# A nanobody against the sheet face of ribosomal protein bS6

An isoleucine on a β-strand lies at the centre of this site on small ribosomal subunit protein bS6, from the Terrabacteria group. A methionine and a valine extend the hydrophobic surface around it, and arginines, a tyrosine-bearing loop and a helix form the rim.

Target sequence: MRQYELMCILNPDLEESRIDEIVNRFQEIVRNNGGEVQGVDKWGKKRLAYPIKRFHDGYYVVMNFTGNNELLKELDRIAKITEENLRHIIVRRD

Starting nanobody: EVQLVESGGGLVQPGGSLRLSCAASGFTVGGYNMAWFRQAPGKEREGVSGIFGGGIYTYYADSVKGRFTISSDNAKNTVYLQMNSLRPEDTAVYYCARFERDGIVDFSGNADAYWGKGTLVTVSS

Here is the predicted structure of the unmutated complex.
Amino acid sequence: MRQYELMCILNPDLEESRIDEIVNRFQEIVRNNGGEVQGVDKWGKKRLAYPIKRFHDGYYVVMNFTGNNELLKELDRIAKITEENLRHIIVRRD
Amino acid sequence: EVQLVESGGGLVQPGGSLRLSCAASGFTVGGYNMAWFRQAPGKEREGVSGIFGGGIYTYYADSVKGRFTISSDNAKNTVYLQMNSLRPEDTAVYYCARFERDGIVDFSGNADAYWGKGTLVTVSS
């Protein structure tokens, strides 16, 4: 198991409850694939350096977790098909 | 055509400073995930620093944290690596890399990225 950090940029116009649903889904993917969520930090709405899908702001969330390569592939896959997720990156921290 | 051209390498004494530049063409650096890697002689290439999420999210390897600073200048379409308090173990060829807009970045080896040709940094008395 290795330590990872997901940073994602969500649609800035979402209600807080929808943001929570999306973030909870990502957490469940981690837990259901043998990982552990170590923390979630909502950085909130920030101005983008360039527009994404005509949005000039994005809602930033950072999640720290442990996992393996198979978990990473699944989390990356789900993030890519989540409509409200504008961008994401998963970085190995250790 | 995507091109990354590194510059700013050279010979410097321990404790000195250098600033590396990565001039990009064929895309806008602010729209992608950019990083610096390095490869010392006889070693595997390793990640040094990254700048992601439109410049808001940065990453540093533990070995360089506090000494190196990554930044970008969208007007010049250039990514920088400011290297301070240089040590002999920082001697390497430094590569600029562009990753996909989304995905996994593994700083512990060869990553699937667009690579520059590199610039040599030698830290020696």

All structures and binding outcomes here are computed, and none has been tested by experiment. Residues are numbered sequentially along each chain, without an antibody numbering scheme. Each variant is built on and compared with the incumbent, the best design so far.

At the start, binder N33, F52 and V105 meet that central isoleucine, target I89. CDR2 lies across the sheet, while the CDR3 backbone pairs with target H88 and I90.

## The sheet face and its CDR3 edge

With F52Y+G53L+S108Y, predicted binding is weaker, and the starting design remains the incumbent. In CDR2, Y52 keeps the phenylalanine's contacts with target I89 and V91. L53 trades glycine's backbone hydrogen bond to target Y60 for packing against M7, I9 and I89, and Y108 in CDR3 newly reaches target R92, R93 and D94. Binder I56 and F107 lose contacts, however, so the added bulk may displace existing packing.

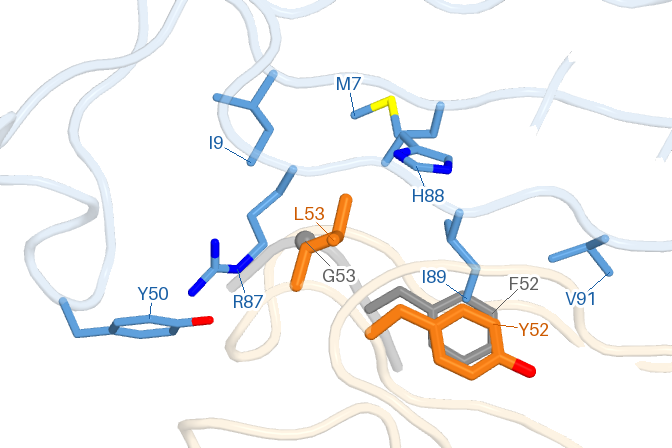
G53L and F52Y near target M7, I9, I89 and V91, with old side chains in gray, new ones in orange and target residues in blue. These views use one predicted model apiece and draw its polar contacts as dashes; the text counts only contacts that most of the models share.

G31A+D102R+I104L is predicted to impair binding severely. A31 in CDR1 makes firmer contact with target Y50, while L104 in CDR3 keeps target L72 and I90 but loses D76. R102 gives up the aspartate's hydrogen bond to the target H88 backbone and bonds to the backbone of K80 and N85. Placing a positive charge beside target K80 and R87 is a plausible cost, though it is not tested alone.

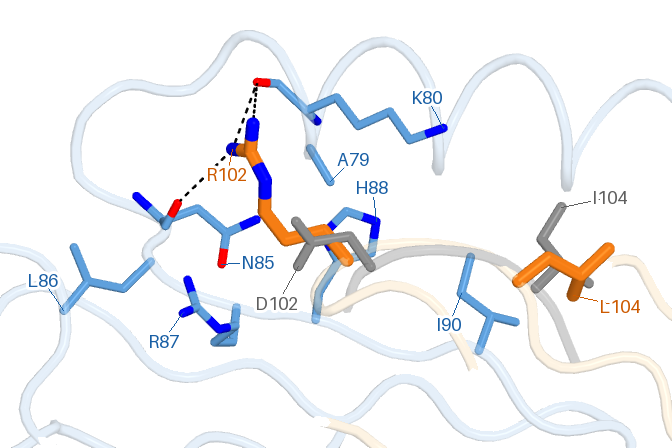
D102R and I104L beside target K80, N85, R87, H88 and I90.

D106R leaves predicted binding essentially unchanged and is not kept. This CDR3 aspartate only grazes target R92, and the arginine hydrogen-bonds to target N69. Tolerance of a charge reversal suggests a peripheral position.

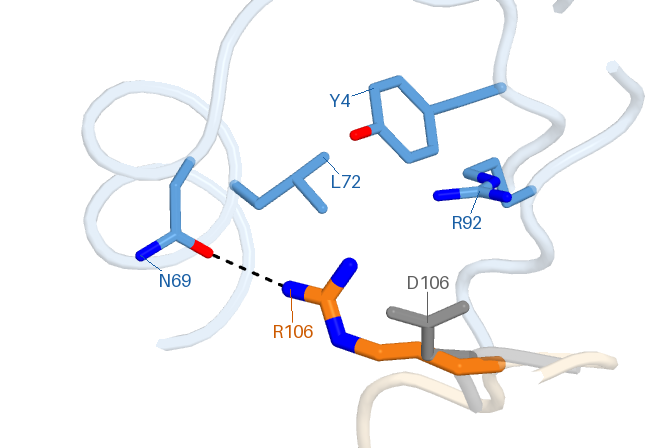
D106R with target N69, L72 and R92.

## The tyrosine loop and CDR2

Predicted binding is stronger with G30I+G31I+G53L, which becomes the incumbent. The two CDR1 glycines hardly reach target Y50, whereas both isoleucines rest against it, and the I31 backbone bonds to target R87. L53 again gives up the bond to target Y60, here covering M7, R87 and I89. Binder Y57 shifts from target W43 toward I89, V91 and R93. Burying more hydrophobic surface probably helps, but no change earns the credit alone, and G53L also appears in a variant with weaker predicted binding.

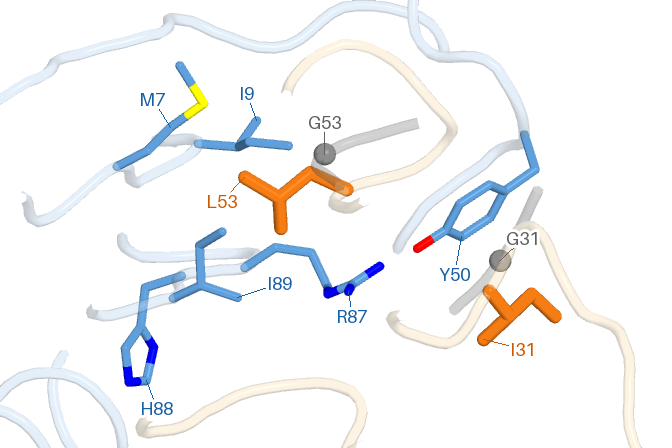
G53L and G31I against target M7, Y50, R87 and I89.

Adding G54R has no clear effect on predicted binding, so glycine stays. Where the CDR2 glycine skims the target loop, arginine lies along target L48, Y50 and I52 and bonds to the backbone of Y50 and P51. These gains may be offset by its approach to the like-charged target R87 and by the loss of hydrogen bonds from binder I31, Y57 and R101.

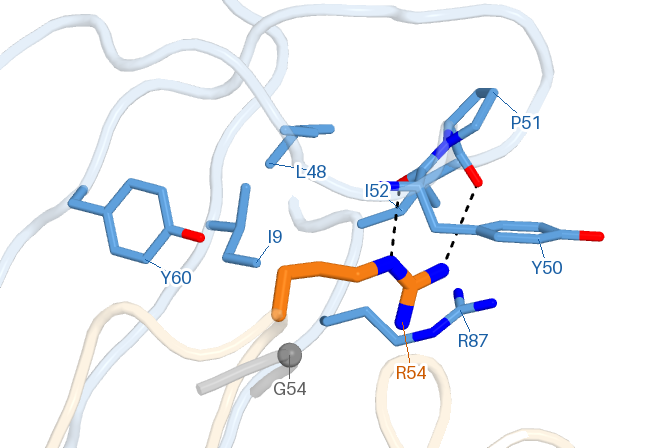
G54R among target L48, Y50, P51, I52 and R87.

L53P+Y57D+F107L makes predicted binding much weaker. P53 leaves target M7, R87 and I89 and touches Y50 instead. D57 loses the tyrosine's hydrogen bonds to target E5 and R93 along with its packing, and L107 in CDR3 no longer holds target V91. The likely cause is a broad uncovering of the hydrophobic face, perhaps worsened by an acid near target E5.

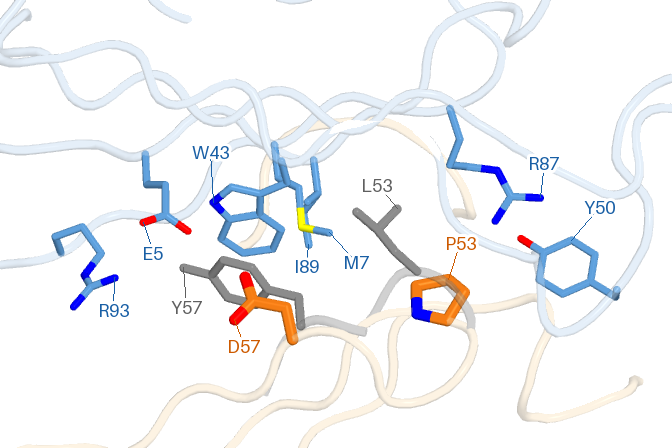
Y57D and L53P with target E5, M7, Y50, I89 and R93.

For Y57M, predicted binding is about the same, and the tyrosine is retained. Methionine still contacts target E5, M7 and V91 but lacks the hydrogen bonds and the I89 contact. Binder V105 and D106 gain polar interactions with target R92, which may compensate. The tyrosine hydroxyl appears dispensable.

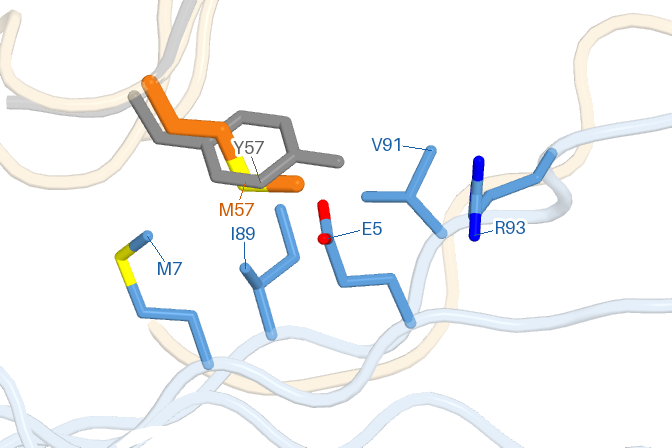
Y57M over target E5, M7, I89 and V91.

## CDR3 along the target strand

A large drop in predicted binding follows I31L+R101V+G103S. L31 stays on target Y50 but loses the backbone bond to R87, and V101 replaces its own backbone bond to R87 with side-chain contact. G103 pairs with the backbone of both target H88 and I90, whereas S103 keeps only I90. Binder D102 picks up backbone pairing with H88 but loses its salt bridge to R87. A side chain at 103 may distort this close strand pairing, although the other changes could contribute.

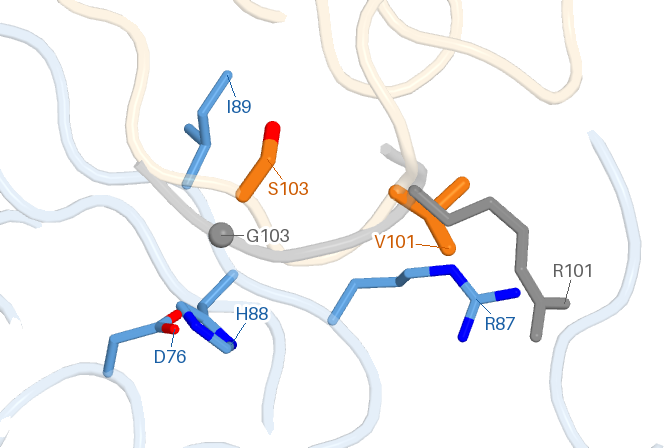
G103S and R101V beside target R87, H88 and I89.

V105I is predicted to improve binding and is carried forward. In the incumbent, the valine's only steady contact is a backbone hydrogen bond with target I90. Isoleucine preserves it and adds packing against target I89 and V91. The extra carbon seems to fill space over the hydrophobic face while keeping the β-branched shape that suits a strand.

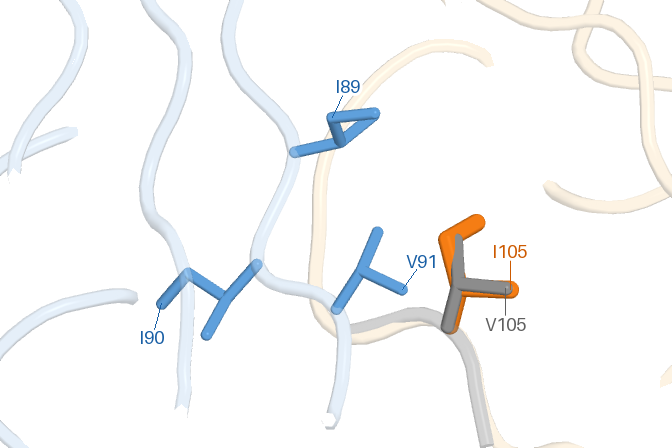
V105I against target I89, I90 and V91.

Next door, I104V makes little difference to predicted binding and is not adopted. Valine keeps target L72 and I90 and loses D76, suggesting that the hydrophobic contacts between helix and strand matter more than the reach to the aspartate.

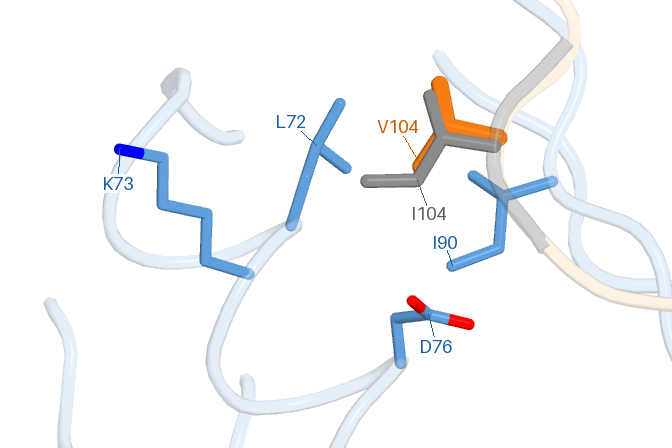
I104V near target L72, K73, D76 and I90.

I30L+Y57H+I104N is predicted to impair binding sharply. L30 holds target Y50 and adds A49, but H57 retains only M7 from the tyrosine's broad footprint. N104 touches target L72 and loses I90 and D76. Binder F52 also leaves target V91. Putting polar groups at two hydrophobic contacts may explain the decline.

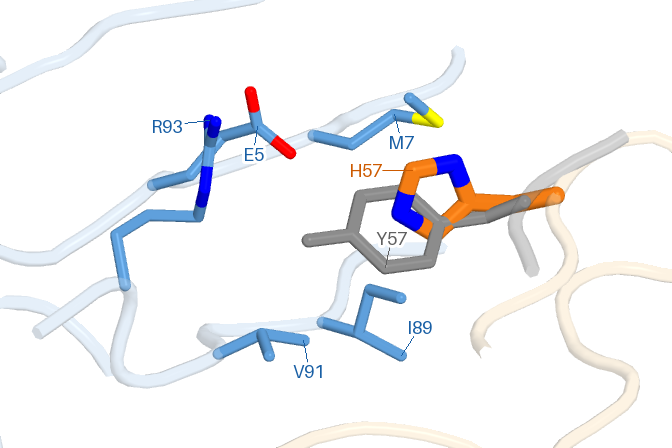
Y57H with target E5, M7, I89 and V91.

With D102G, predicted binding holds roughly level, and the aspartate stays. Glycine forfeits the salt bridge to target R87 and the hydrogen bond to the H88 backbone, while binder R101 settles against R87. These polar contacts may be worth little once the cost of removing their water is paid.

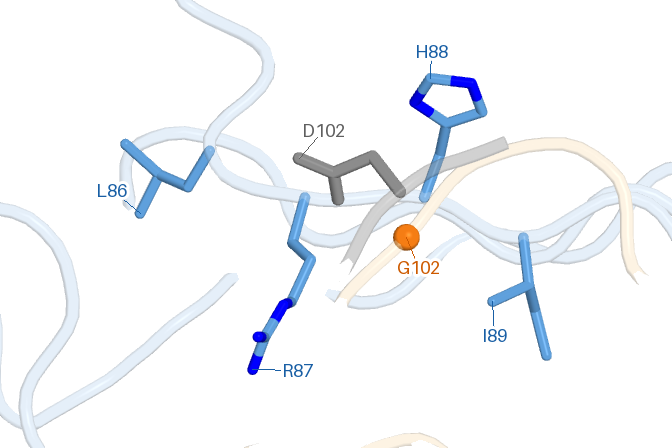
D102G beside target R87, H88 and I89.

## The hydrophobic centre and its rim

Predicted binding is far weaker for I31W+Y57H+I105F. W31 remains on target Y50 without the backbone bond to R87. H57 keeps the hydrogen bond to target E5 and contacts with M7 and I89, but loses V91. F105 keeps its backbone pairing and target I89, and it too loses V91. The rings may fit this surface poorly, though their separate effects are unknown.

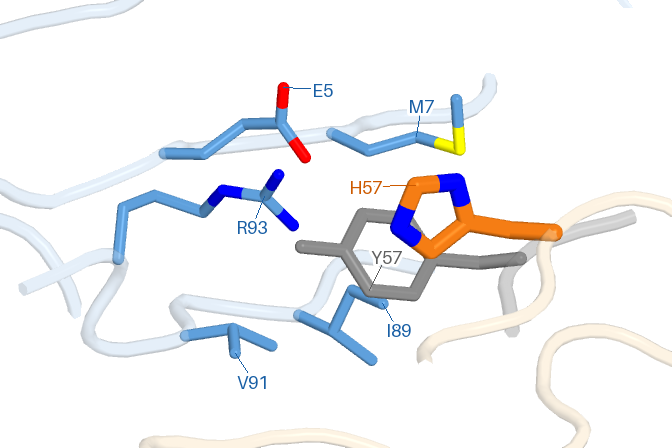
Y57H near target M7, I89 and V91.

Y57N neither improves nor impairs predicted binding appreciably, and Y57 is kept. Asparagine hydrogen-bonds to target E5 and R93 and touches M7 and I89, giving up V91. Position 57 therefore seems to need neither a ring nor a hydrophobic side chain, which cautions against blaming histidine alone in the variants that contain it.

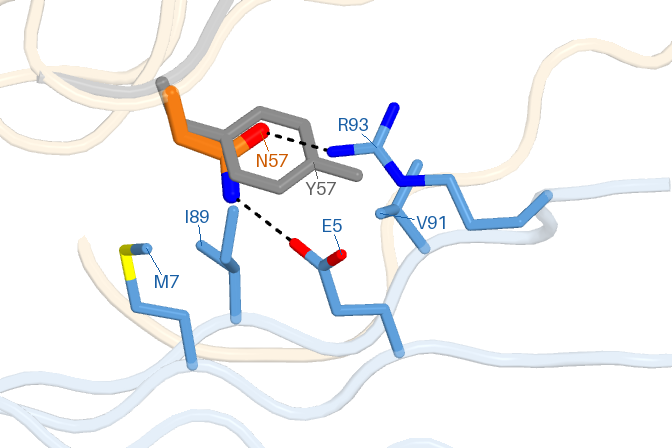
Y57N with target E5, M7, I89 and R93.

I30P+F52T+D102G greatly weakens predicted binding. P30 still meets target Y50, and G102 again loses the aspartate's polar contacts. T52 gives up the phenylalanine's packing on target I89 and V91, and neighbouring binder L53 slips off M7 and I89. Because D102G is tolerated alone, suspicion falls on the reduced cover at the centre, or on proline constraining CDR1.

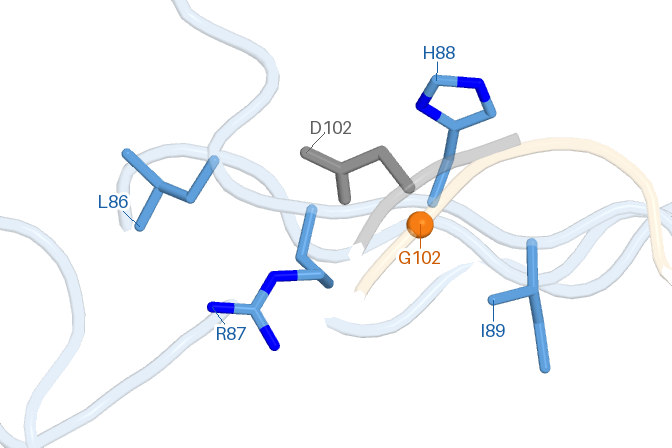
D102G next to target L86, R87, H88 and I89.

G54W+D102G+I104R is also predicted to impair binding heavily. W54 spreads over target I9, L48, Y50, I52 and R87, while binder I31 and R101 lose their backbone bonds to R87 and G102 loses the salt bridge. R104 keeps target L72 and bonds to N69 but abandons I90 and D76. A charged residue probably suits that hydrophobic spot poorly, and the tryptophan's new contacts do not rescue the combination.

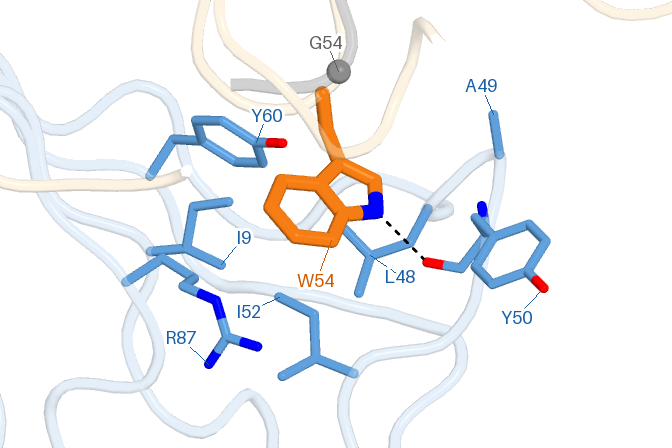
G54W among target I9, L48, Y50, I52 and R87.

I31R+F52L+R101G is predicted to improve binding and becomes the incumbent. R31 stays against target Y50, and L52 keeps target I89 while releasing V91, which binder Y59 now contacts. G101 makes no steady contact. The backbone bonds from positions 31 and 101 to target R87 disappear, as do the contacts of binder D102 with target H88. Removing R101 from beside the like-charged R87 may help, but R101V occurs in a variant with much weaker predicted binding, and the contacts do not fully explain this gain.

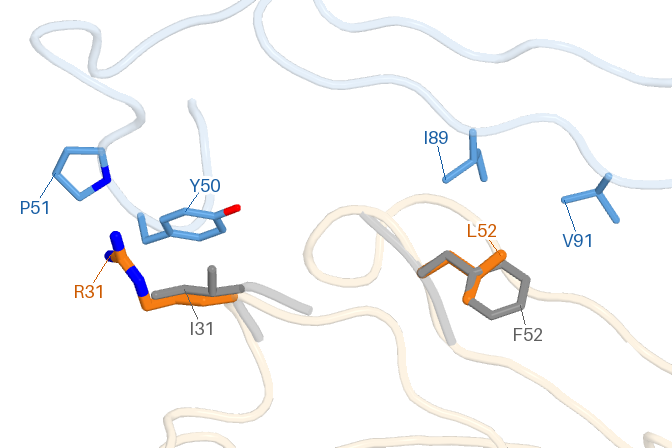
I31R and F52L with target Y50, P51, I89 and V91.

## The assembled interface

This incumbent is the best design overall, differing from the start by G30I+G31R+F52L+G53L+R101G+V105I. Its predicted binding is much stronger than the starting nanobody's, and its interface is modelled with confidence.

Final nanobody: EVQLVESGGGLVQPGGSLRLSCAASGFTVIRYNMAWFRQAPGKEREGVSGILLGGIYTYYADSVKGRFTISSDNAKNTVYLQMNSLRPEDTAVYYCARFEGDGIIDFSGNADAYWGKGTLVTVSS

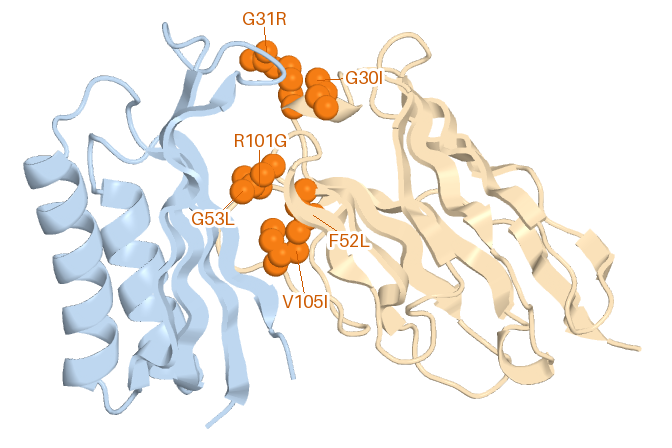
The final complex, with the target in pale blue, the binder in pale orange and side chains that differ from the start as orange spheres.

The predictions favor hydrophobic cover of target M7, I89 and V91, supplied by leucines at binder 52 and 53, isoleucine at 105, and Y57, Y59 and F107. Only the isoleucine at 105 is shown to help on its own. They also favor CDR3 backbone pairing with target H88 and I90, with glycine at binder 103 and a β-branched hydrophobic residue at 104 facing target L72 and I90. At target Y50, the preferred designs offer side chains with aliphatic length from binder 30 and 31.

Binder 57 tolerates methionine or asparagine, and extra polar contacts from 54, 102 or 106 bring little predicted benefit. The changes to avoid, all inferred from combined variants, are proline or a small polar residue at binder 52 or 53, a side chain at 103, a polar or charged residue at 104, a bulky ring at 105, and positive charge at 102 beside target R87.